Scientist: What is the target?

Colleague: NusB, a transcription antitermination factor from Erysipelothrix sp., possibly just one domain of it. The site is mostly helical, with adjoining loops, and mixes hydrophobic and charged side chains.

Scientist: The binder is a nanobody, and numbering is sequential along each chain.

Target: MIRQNERENAMIYLYQMLVKAEAKIEDILGDDGLLSDDFSGVIDNVLENIRNYRTLLDQQLIDWTFERLGFIEQAILLLALAEQKVLDTPKSVIIDEAIILSKKFSDEDSYKLVNATLDKVIQ

Starting nanobody: QVQLQESGGGLVQAGGSLRLSCAASGISIINNQLAWYRQTPGKQRERIAIITLTDIIDYVDSVKGRFTISRDDAKNTMYLQMNSLIPEDTAVYYCNLAKLSSRGVTEFWGRGTQVTVSS

Computed backbone of the complex, before any changes:
């Protein structure tokens, strides 16, 4: 469960970055030591590849575009995709943990979209 | 070493147009927030146009419909097309690149280019 807390902190950090980028916020402080080294690397990977990851995720969404998702769902999906590439975490673990995050932080039924999307994009 | 270099400023008559360019070196404009700011003497620097990390484009009301921010990723350059200029647009214009990371936001600024709109 230590890894679960690291994922929660990383998801929250990424969520704040997505919100601030859209809201044109001028001053975002760093993580103040809340991100683990592993998940600092995952966050950097998301931000360095965000256009590519948005395209990959957008291709798999049914009746939705990535930009229409809430920022929590966006953060969960981006984090999961980057974790696979950076930490080589098994697909089943990534999906299970993303569902947990979705149930904790997002709408009641959002986990179904998260599960379906990640099942298609994670190899 | 990151550098942003503006060009295209100058003197123009009211109603005229200018196109500002900002060439980046040492950093890619891809996956970064891009913005134009302007500053008149005695006032705070104002962000007038932005392309967000998620490709949302927005403007302050005073320039909407007249100014257009754009980017050319192949040339690593951002632009500001300024049409229907009025004397109130006279200012120093700065390009800005904001890089988001796990360590927060790092901003890079150009040196600024003067735009002067005569009546």
């Amino acid at each position: 469960m230590i890894r679960q807390n690291e994922r929660e902190n990383a998801m929250i950090y990424l969520y704040q970055m997505l919100v601030k980028a859209e809201a044109k916020i001028e001053d975002i402080l760093g993580d103040d030591g809340l991100l683990s080294d592993d998940f600092s690397g995952v966050i950097d990977n998301v931000l360095e590849n965000i256009r590519n990851y948005r395209t990959l995720l957008d291709q798999q969404l049914i009746d939705w575009t990535f930009e229409r998702l809430g920022f929590i769902e966006q953060a969960i999906l981006l984090l999961a995709l980057a974790e696979q590439k950076v930490l080589d975490t098994p697909k089943s673990v990534i999906i299970d943990e993303a569902i947990i995050l979705s149930k904790k932080f997002s709408d009641e039924d959002s986990y179904k979209l998260v599960n379906a999307t990640l099942d298609k994009v994670i190899q | 070493q990151v550098q942003l270099q503006e060009s295209g400023g100058g003197l123009v008559q009211a109603g005229g147009s200018l196109r500002l360019s900002c060439a980046a070196s040492g950093i890619s404009i891809i996956n970064n927030q891009l913005a134009w700011y302007r500053q008149t003497p005695g006032k705070q620097r104002e962000r007038i146009a932005i392309i967000t990390l998620t490709d949302i484009i927005d403007y302050v009301d005073s320039v909407k419909g007249r100014f257009t921010i754009s980017r050319d990723d192949a040339k690593n350059t951002m632009y500001l097309q300024m049409n229907s200029l009025i004397p109130e647009d006279t200012a120093v214009y700065y390009c800005n690149l904001a890089k988001l990371s796990s360590r927060g936001v790092t901003e890079f600024w150009g040196r600024g280019t003067q735009v002067t709109v005569s009546s």

Colleague: All the structures and binding outcomes here are predicted, not measured. Each variant is compared with the parent, the best design so far.

Scientist: What about Asp55→Gly in CDR2, where the aspartate forms a salt bridge with the target's Arg51?

Colleague: Predicted binding is essentially unchanged, so the parent stays. Glycine only brushes Arg51, suggesting the bridge contributes little here.

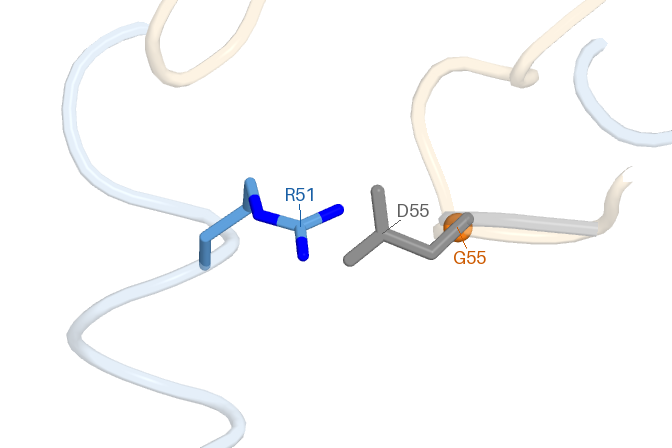
Asp55→Gly beside Arg51, with the old side chain gray, the new one orange and target residues blue. Dashes in these pictures mark polar contacts in a single prediction; a bond that most other predictions lack is treated as absent in the text.

Scientist: Ser102→Asp with Glu107→Arg, in CDR3? The serine hydrogen-bonds to the target's Tyr13 and Asp44 and rests against Ser40 and Ile43; the glutamate grazes Glu26.

Colleague: The variant is far inferior by the score, and no reliable pose emerges. Repulsion from the target's Asp44 is plausible, but either substitution could be responsible.

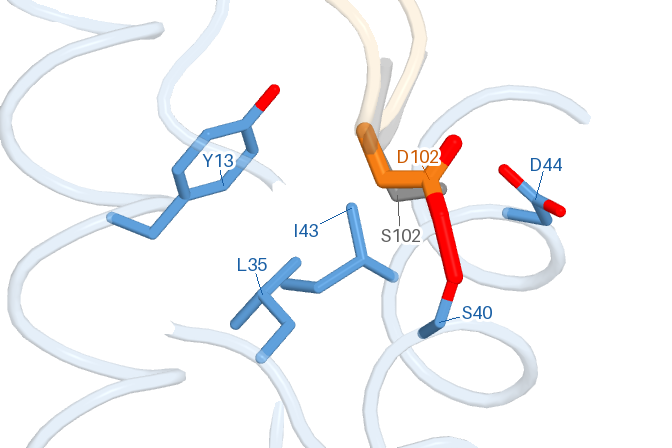
Ser102→Asp among the target's Tyr13, Ser40, Ile43 and Asp44.

Scientist: Gln33→Gly in CDR1 with Asp58→Gly in CDR2? The glutamine skims the target's Ala21, and the aspartate has no stable partner.

Colleague: The modelled interface deteriorates sharply. Neither glycine holds on to the target. So little lost contact cannot explain that; the glycines may loosen the loops.

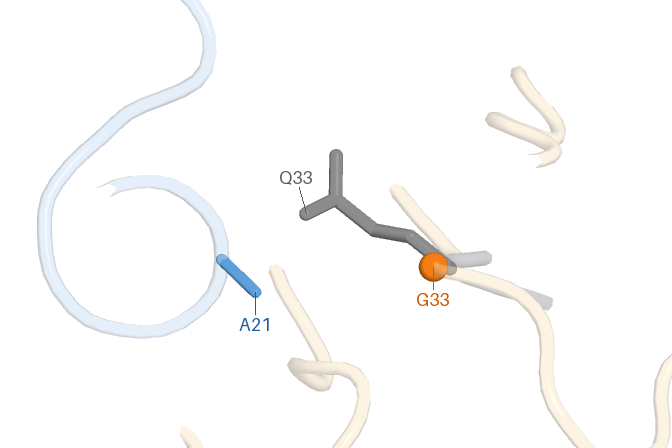
Gln33→Gly near the target's Ala21.

Scientist: Asp58→Glu, at that same unengaged position, with Ser102→Arg, replacing the serine bonded to the target's Tyr13 and Asp44?

Colleague: That underperforms in silico. Glu58 finds no partner. Arg102 forms salt bridges with the target's Asp32 and Asp44, but the backbone bonds from binder residues 101 and 102 to Tyr13 disappear. Complementary charge may not compensate for a disturbed fit.

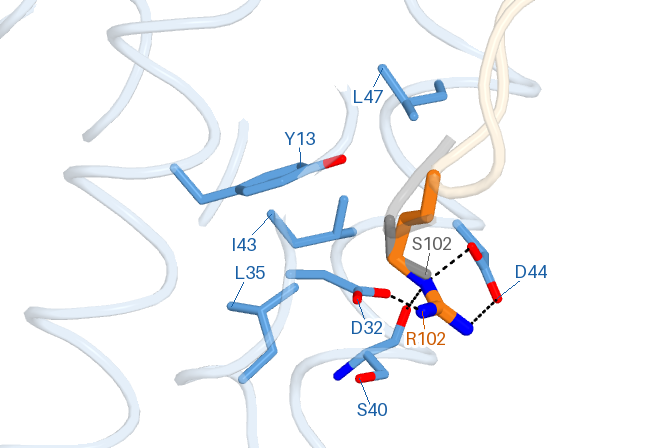
Ser102→Arg with the target's Tyr13, Asp32, Ser40 and Asp44.

Scientist: Asn31→Lys in CDR1 with Arg103→Asn in CDR3? Asn31 hydrogen-bonds to the target backbone at Glu48 and Arg51 and lies against Ile50; Arg103 only grazes Tyr13 and Gly30.

Colleague: Predicted binding is weaker. Lys31 trades those backbone bonds for a salt bridge with Glu48, while Asn103 stays peripheral. The trade may be poor, though the substitutions cannot be separated.

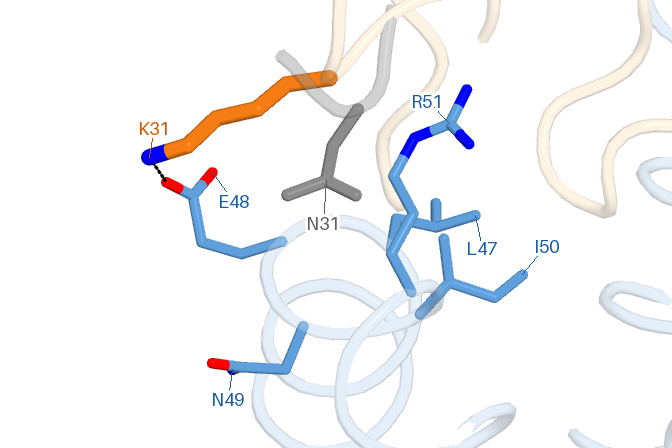
Asn31→Lys beside the target's Glu48, Ile50 and Arg51.

Scientist: And Asn31→Asp, replacing the same backbone-bonding residue, with Ile56→Pro in CDR2, where isoleucine leans on the target's Glu22?

Colleague: They are level with the parent by the score and are not kept. The pose shifts: Asp31 retains only packing against Glu48, and Pro56 disengages. New contacts with the target's Ala21, Ile50 and Met17 may compensate, so Asn31's bonds seem replaceable.

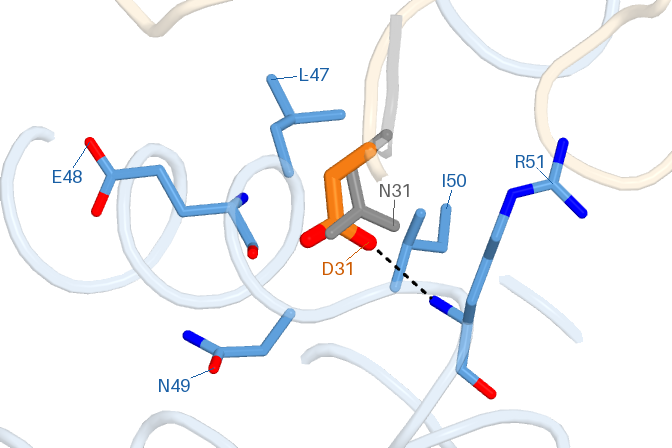
Asn31→Asp beside the target's Glu48, Ile50 and Arg51.

Scientist: Ser102→Gly alone, removing the side chain that sits by the target's Ser40, Ile43 and Asp44?

Colleague: The modelled interface deteriorates. Only a backbone bond to Asp44 survives. Serine's hydroxyl and close packing evidently help hold the loop there.

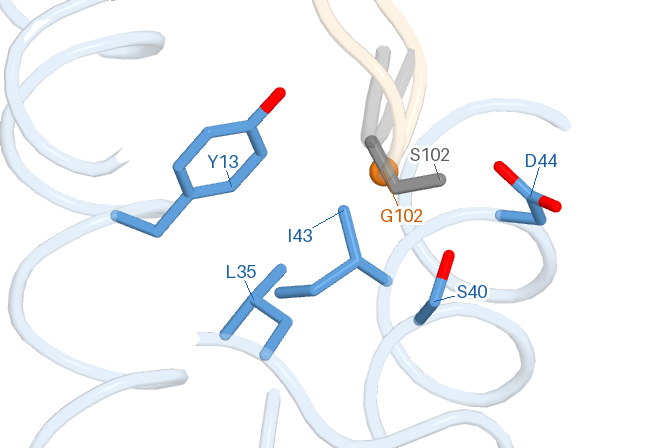
Ser102→Gly among the target's Tyr13, Ser40, Ile43 and Asp44.

Scientist: Leu53→Ser in CDR2? The leucine nestles against the target's Ala21 and Ile50.

Colleague: In silico it is a tie, and leucine stays. Ser53 makes a backbone bond to the target's Arg51, which also gains a salt bridge from the binder's Asp73. Polar gains may offset the lost hydrophobic contact.

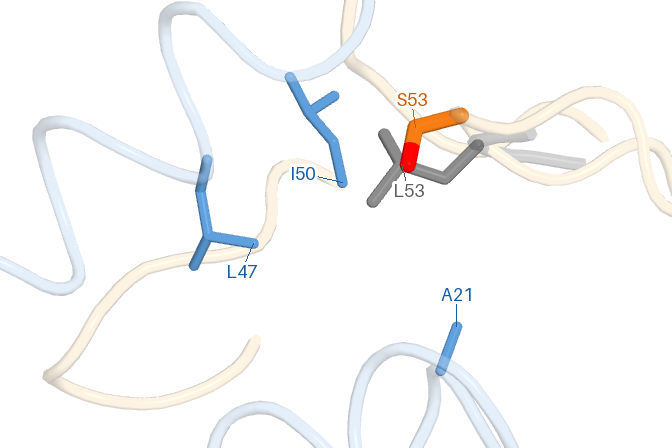
Leu53→Ser near the target's Ala21, Leu47 and Ile50.

Scientist: Leu100→Val with Ser101→Gly, in CDR3? Leu100 lies on the target's Met17 and Leu47, and Ser101's backbone bonds to Tyr13.

Colleague: Predicted binding is stronger, and this becomes the parent. Val100 now meets the target's Ile28, Gly101 makes only glancing contacts, and the binder's Ser102 gains hydrogen bonds to Ser40. The smaller pair may let the loop settle better.

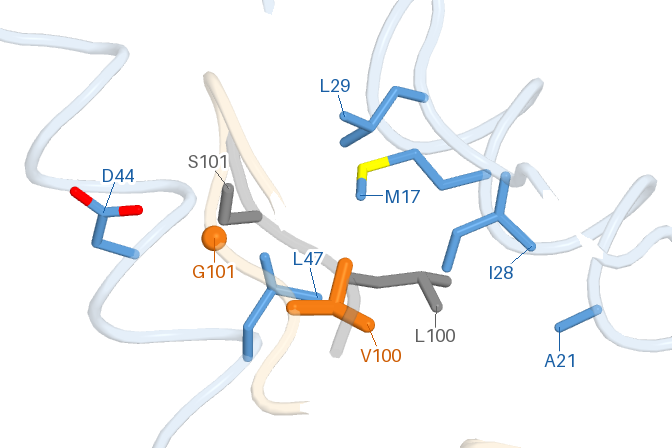
Leu100→Val and Ser101→Gly with the target's Met17, Ile28, Asp44 and Leu47.

Scientist: Ile30→Gln in CDR1 with Arg103→Lys? Ile30 rests on the target's Arg51. In this parent, Arg103 forms salt bridges with Asp32 and Asp37 and hydrogen-bonds to Ser40 and the Leu35 backbone.

Colleague: The pair underperforms badly in silico. Gln30 hardly reaches Arg51, and Lys103 keeps only the Asp37 bridge. Lysine preserves the charge but lacks arginine's broad hydrogen-bonding group, which probably explains part of the loss.

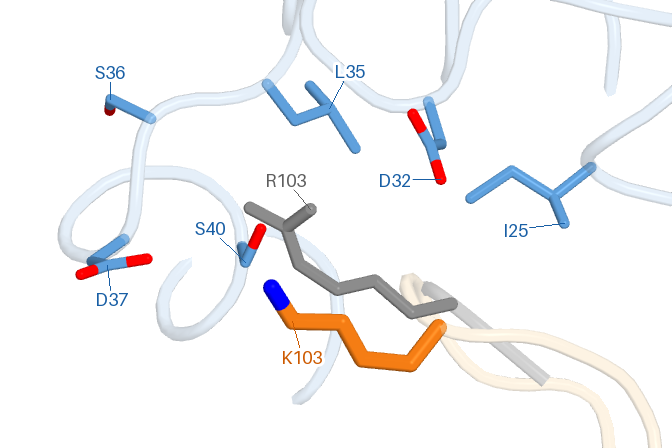
Arg103→Lys with the target's Asp32, Leu35, Asp37 and Ser40.

Scientist: Leu53→Phe with Thr54→Val, in CDR2? Leu53 now contacts the target's Ile28, while Thr54 skims Leu18, Ala21, Glu22 and Arg54.

Colleague: This variant is superior by the score, so both carry forward. Phe53 spreads across the target's Met17, Ala21, Leu47 and Ile50, and Val54 makes a backbone bond to Arg54. The ring likely covers that hydrophobic patch more fully, though valine may share the credit.

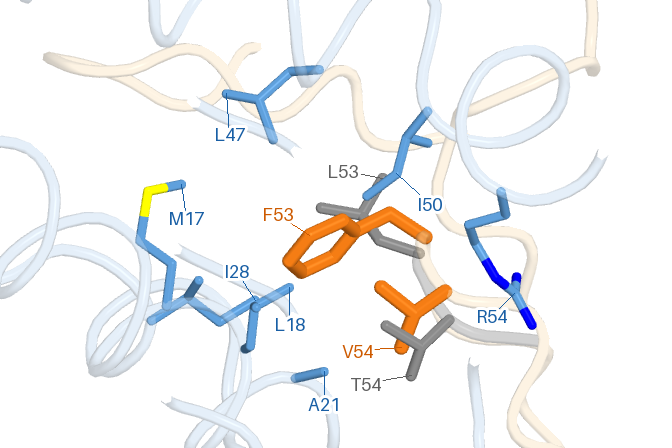
Leu53→Phe and Thr54→Val with the target's Met17, Ala21, Leu47, Ile50 and Arg54.

Scientist: Arg103→Asn by itself, now that the arginine engages the target's Asp32, Leu35, Asp37 and Ser40?

Colleague: Predicted binding is much weaker. Asn103 merely brushes the target's Tyr13 and Gly30. This isolates the arginine's importance in this parent: a short, neutral side chain apparently cannot serve that acidic patch.

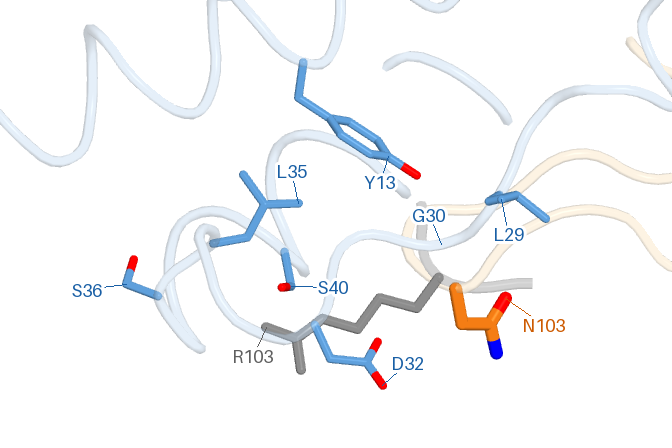
Arg103→Asn near the target's Tyr13, Gly30, Asp32 and Ser40.

Scientist: Ser102→Glu with Arg103→Trp? Between them, the old residues bond to the target's Tyr13, Asp32, Leu35, Asp37, Ser40 and Asp44.

Colleague: The modelled interface deteriorates severely, leaving no trustworthy pose. Adding negative charge and removing positive charge beside three aspartates probably hurts, as may the bulk.

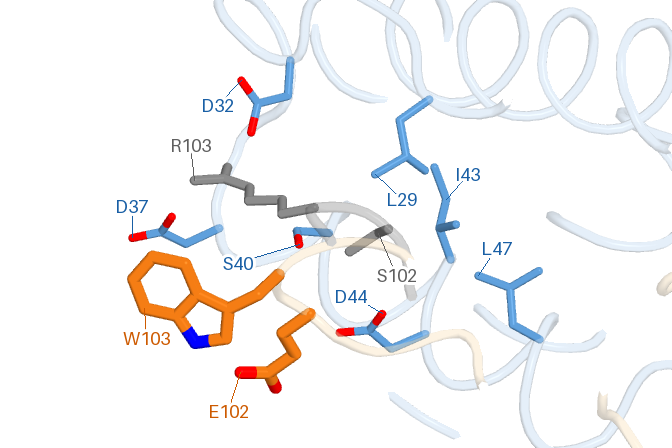
Ser102→Glu and Arg103→Trp, laid onto the parent's pose, with the target's Asp32, Asp37, Ser40 and Asp44.

Scientist: Asp58→Asn with Val105→Asn in CDR3? Asp58 now sits near the target's like-charged Glu22, and Val105 presses against Ile25 and Leu29.

Colleague: By the score, it is greatly inferior. Asn58 touches the target's Lys24, Asn105 loses its hold, and the binder's Thr52 leaves Ala21 and Glu22. A polar amide probably suits those hydrophobic partners poorly, but position 58 could contribute too.

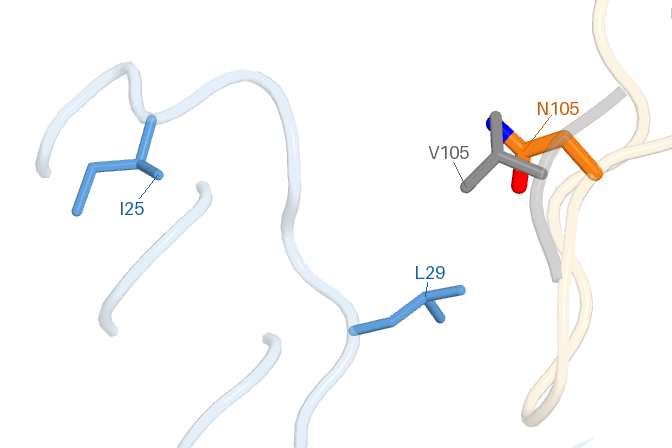
Val105→Asn beside the target's Ile25 and Leu29.

Scientist: Asp55→Glu? In this parent the aspartate pairs with the target's Arg54.

Colleague: It outperforms the parent in silico and replaces it. Glu55 forms its salt bridge with the target's Arg51 instead. Extra reach may give better geometry, although removing an Arg51 bridge cost nothing earlier, so the contacts explain this only partly.

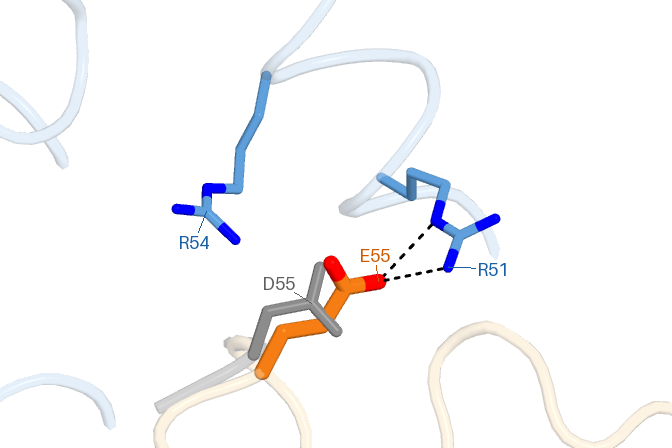
Asp55→Glu with the target's Arg51 and Arg54.

Scientist: Ser102→Thr, where serine hydrogen-bonds to the target's Tyr13, Ser40 and Asp44 and touches Ile43?

Colleague: Predicted binding is weaker, so serine stays. Thr102 still bonds to Ser40 and Asp44 and packs more widely, but loses its backbone bond to Tyr13, while the binder's Arg103 loses its bond to Leu35. The extra methyl may nudge the loop out of place.

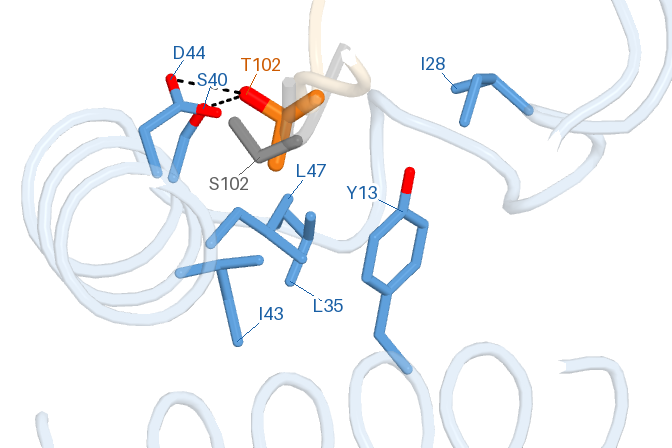
Ser102→Thr among the target's Tyr13, Leu35, Ser40, Ile43 and Asp44.

Scientist: Which design is best overall?

Colleague: The one carrying Leu53→Phe, Thr54→Val, Asp55→Glu, Leu100→Val and Ser101→Gly. It is far superior to the start by the score, with a confidently predicted interface.

Final nanobody: QVQLQESGGGLVQAGGSLRLSCAASGISIINNQLAWYRQTPGKQRERIAIITFVEIIDYVDSVKGRFTISRDDAKNTMYLQMNSLIPEDTAVYYCNLAKVGSRGVTEFWGRGTQVTVSS

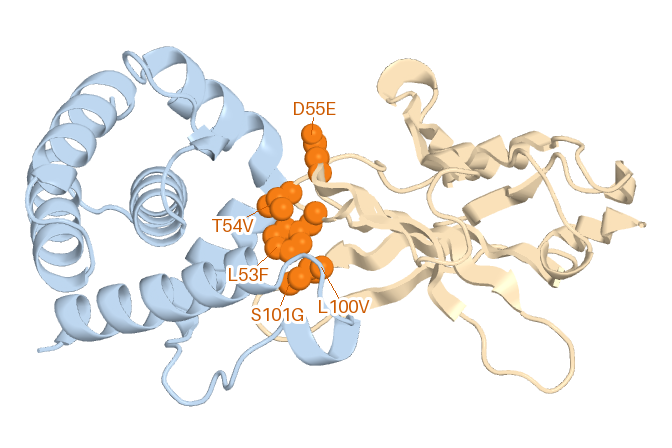
The final complex, with the target pale blue, the binder pale orange and side chains that differ from the start as orange spheres.

Scientist: So what does this target want from a binder?

Colleague: In CDR3, the predictions favor serine at 102, bonding to the target's Tyr13, Ser40 and Asp44, and arginine at 103, facing Asp32 and Asp37. Less certainly, since these changed in pairs, they favor small residues at 100 and 101 and a hydrophobic one at 105 against Ile25 and Leu29.

In CDR2, they favor phenylalanine at 53, alongside Val54, covering the target's Met17, Ala21, Leu47 and Ile50, and glutamate at 55 reaching Arg51. The binder's Asn31 adds hydrogen bonds to the target backbone, though it seems less essential.

They argue against resizing or charging position 102, replacing Arg103, making 105 polar, or putting glycines at both 33 and 58. An added salt bridge offers no assurance when it costs backbone hydrogen bonds.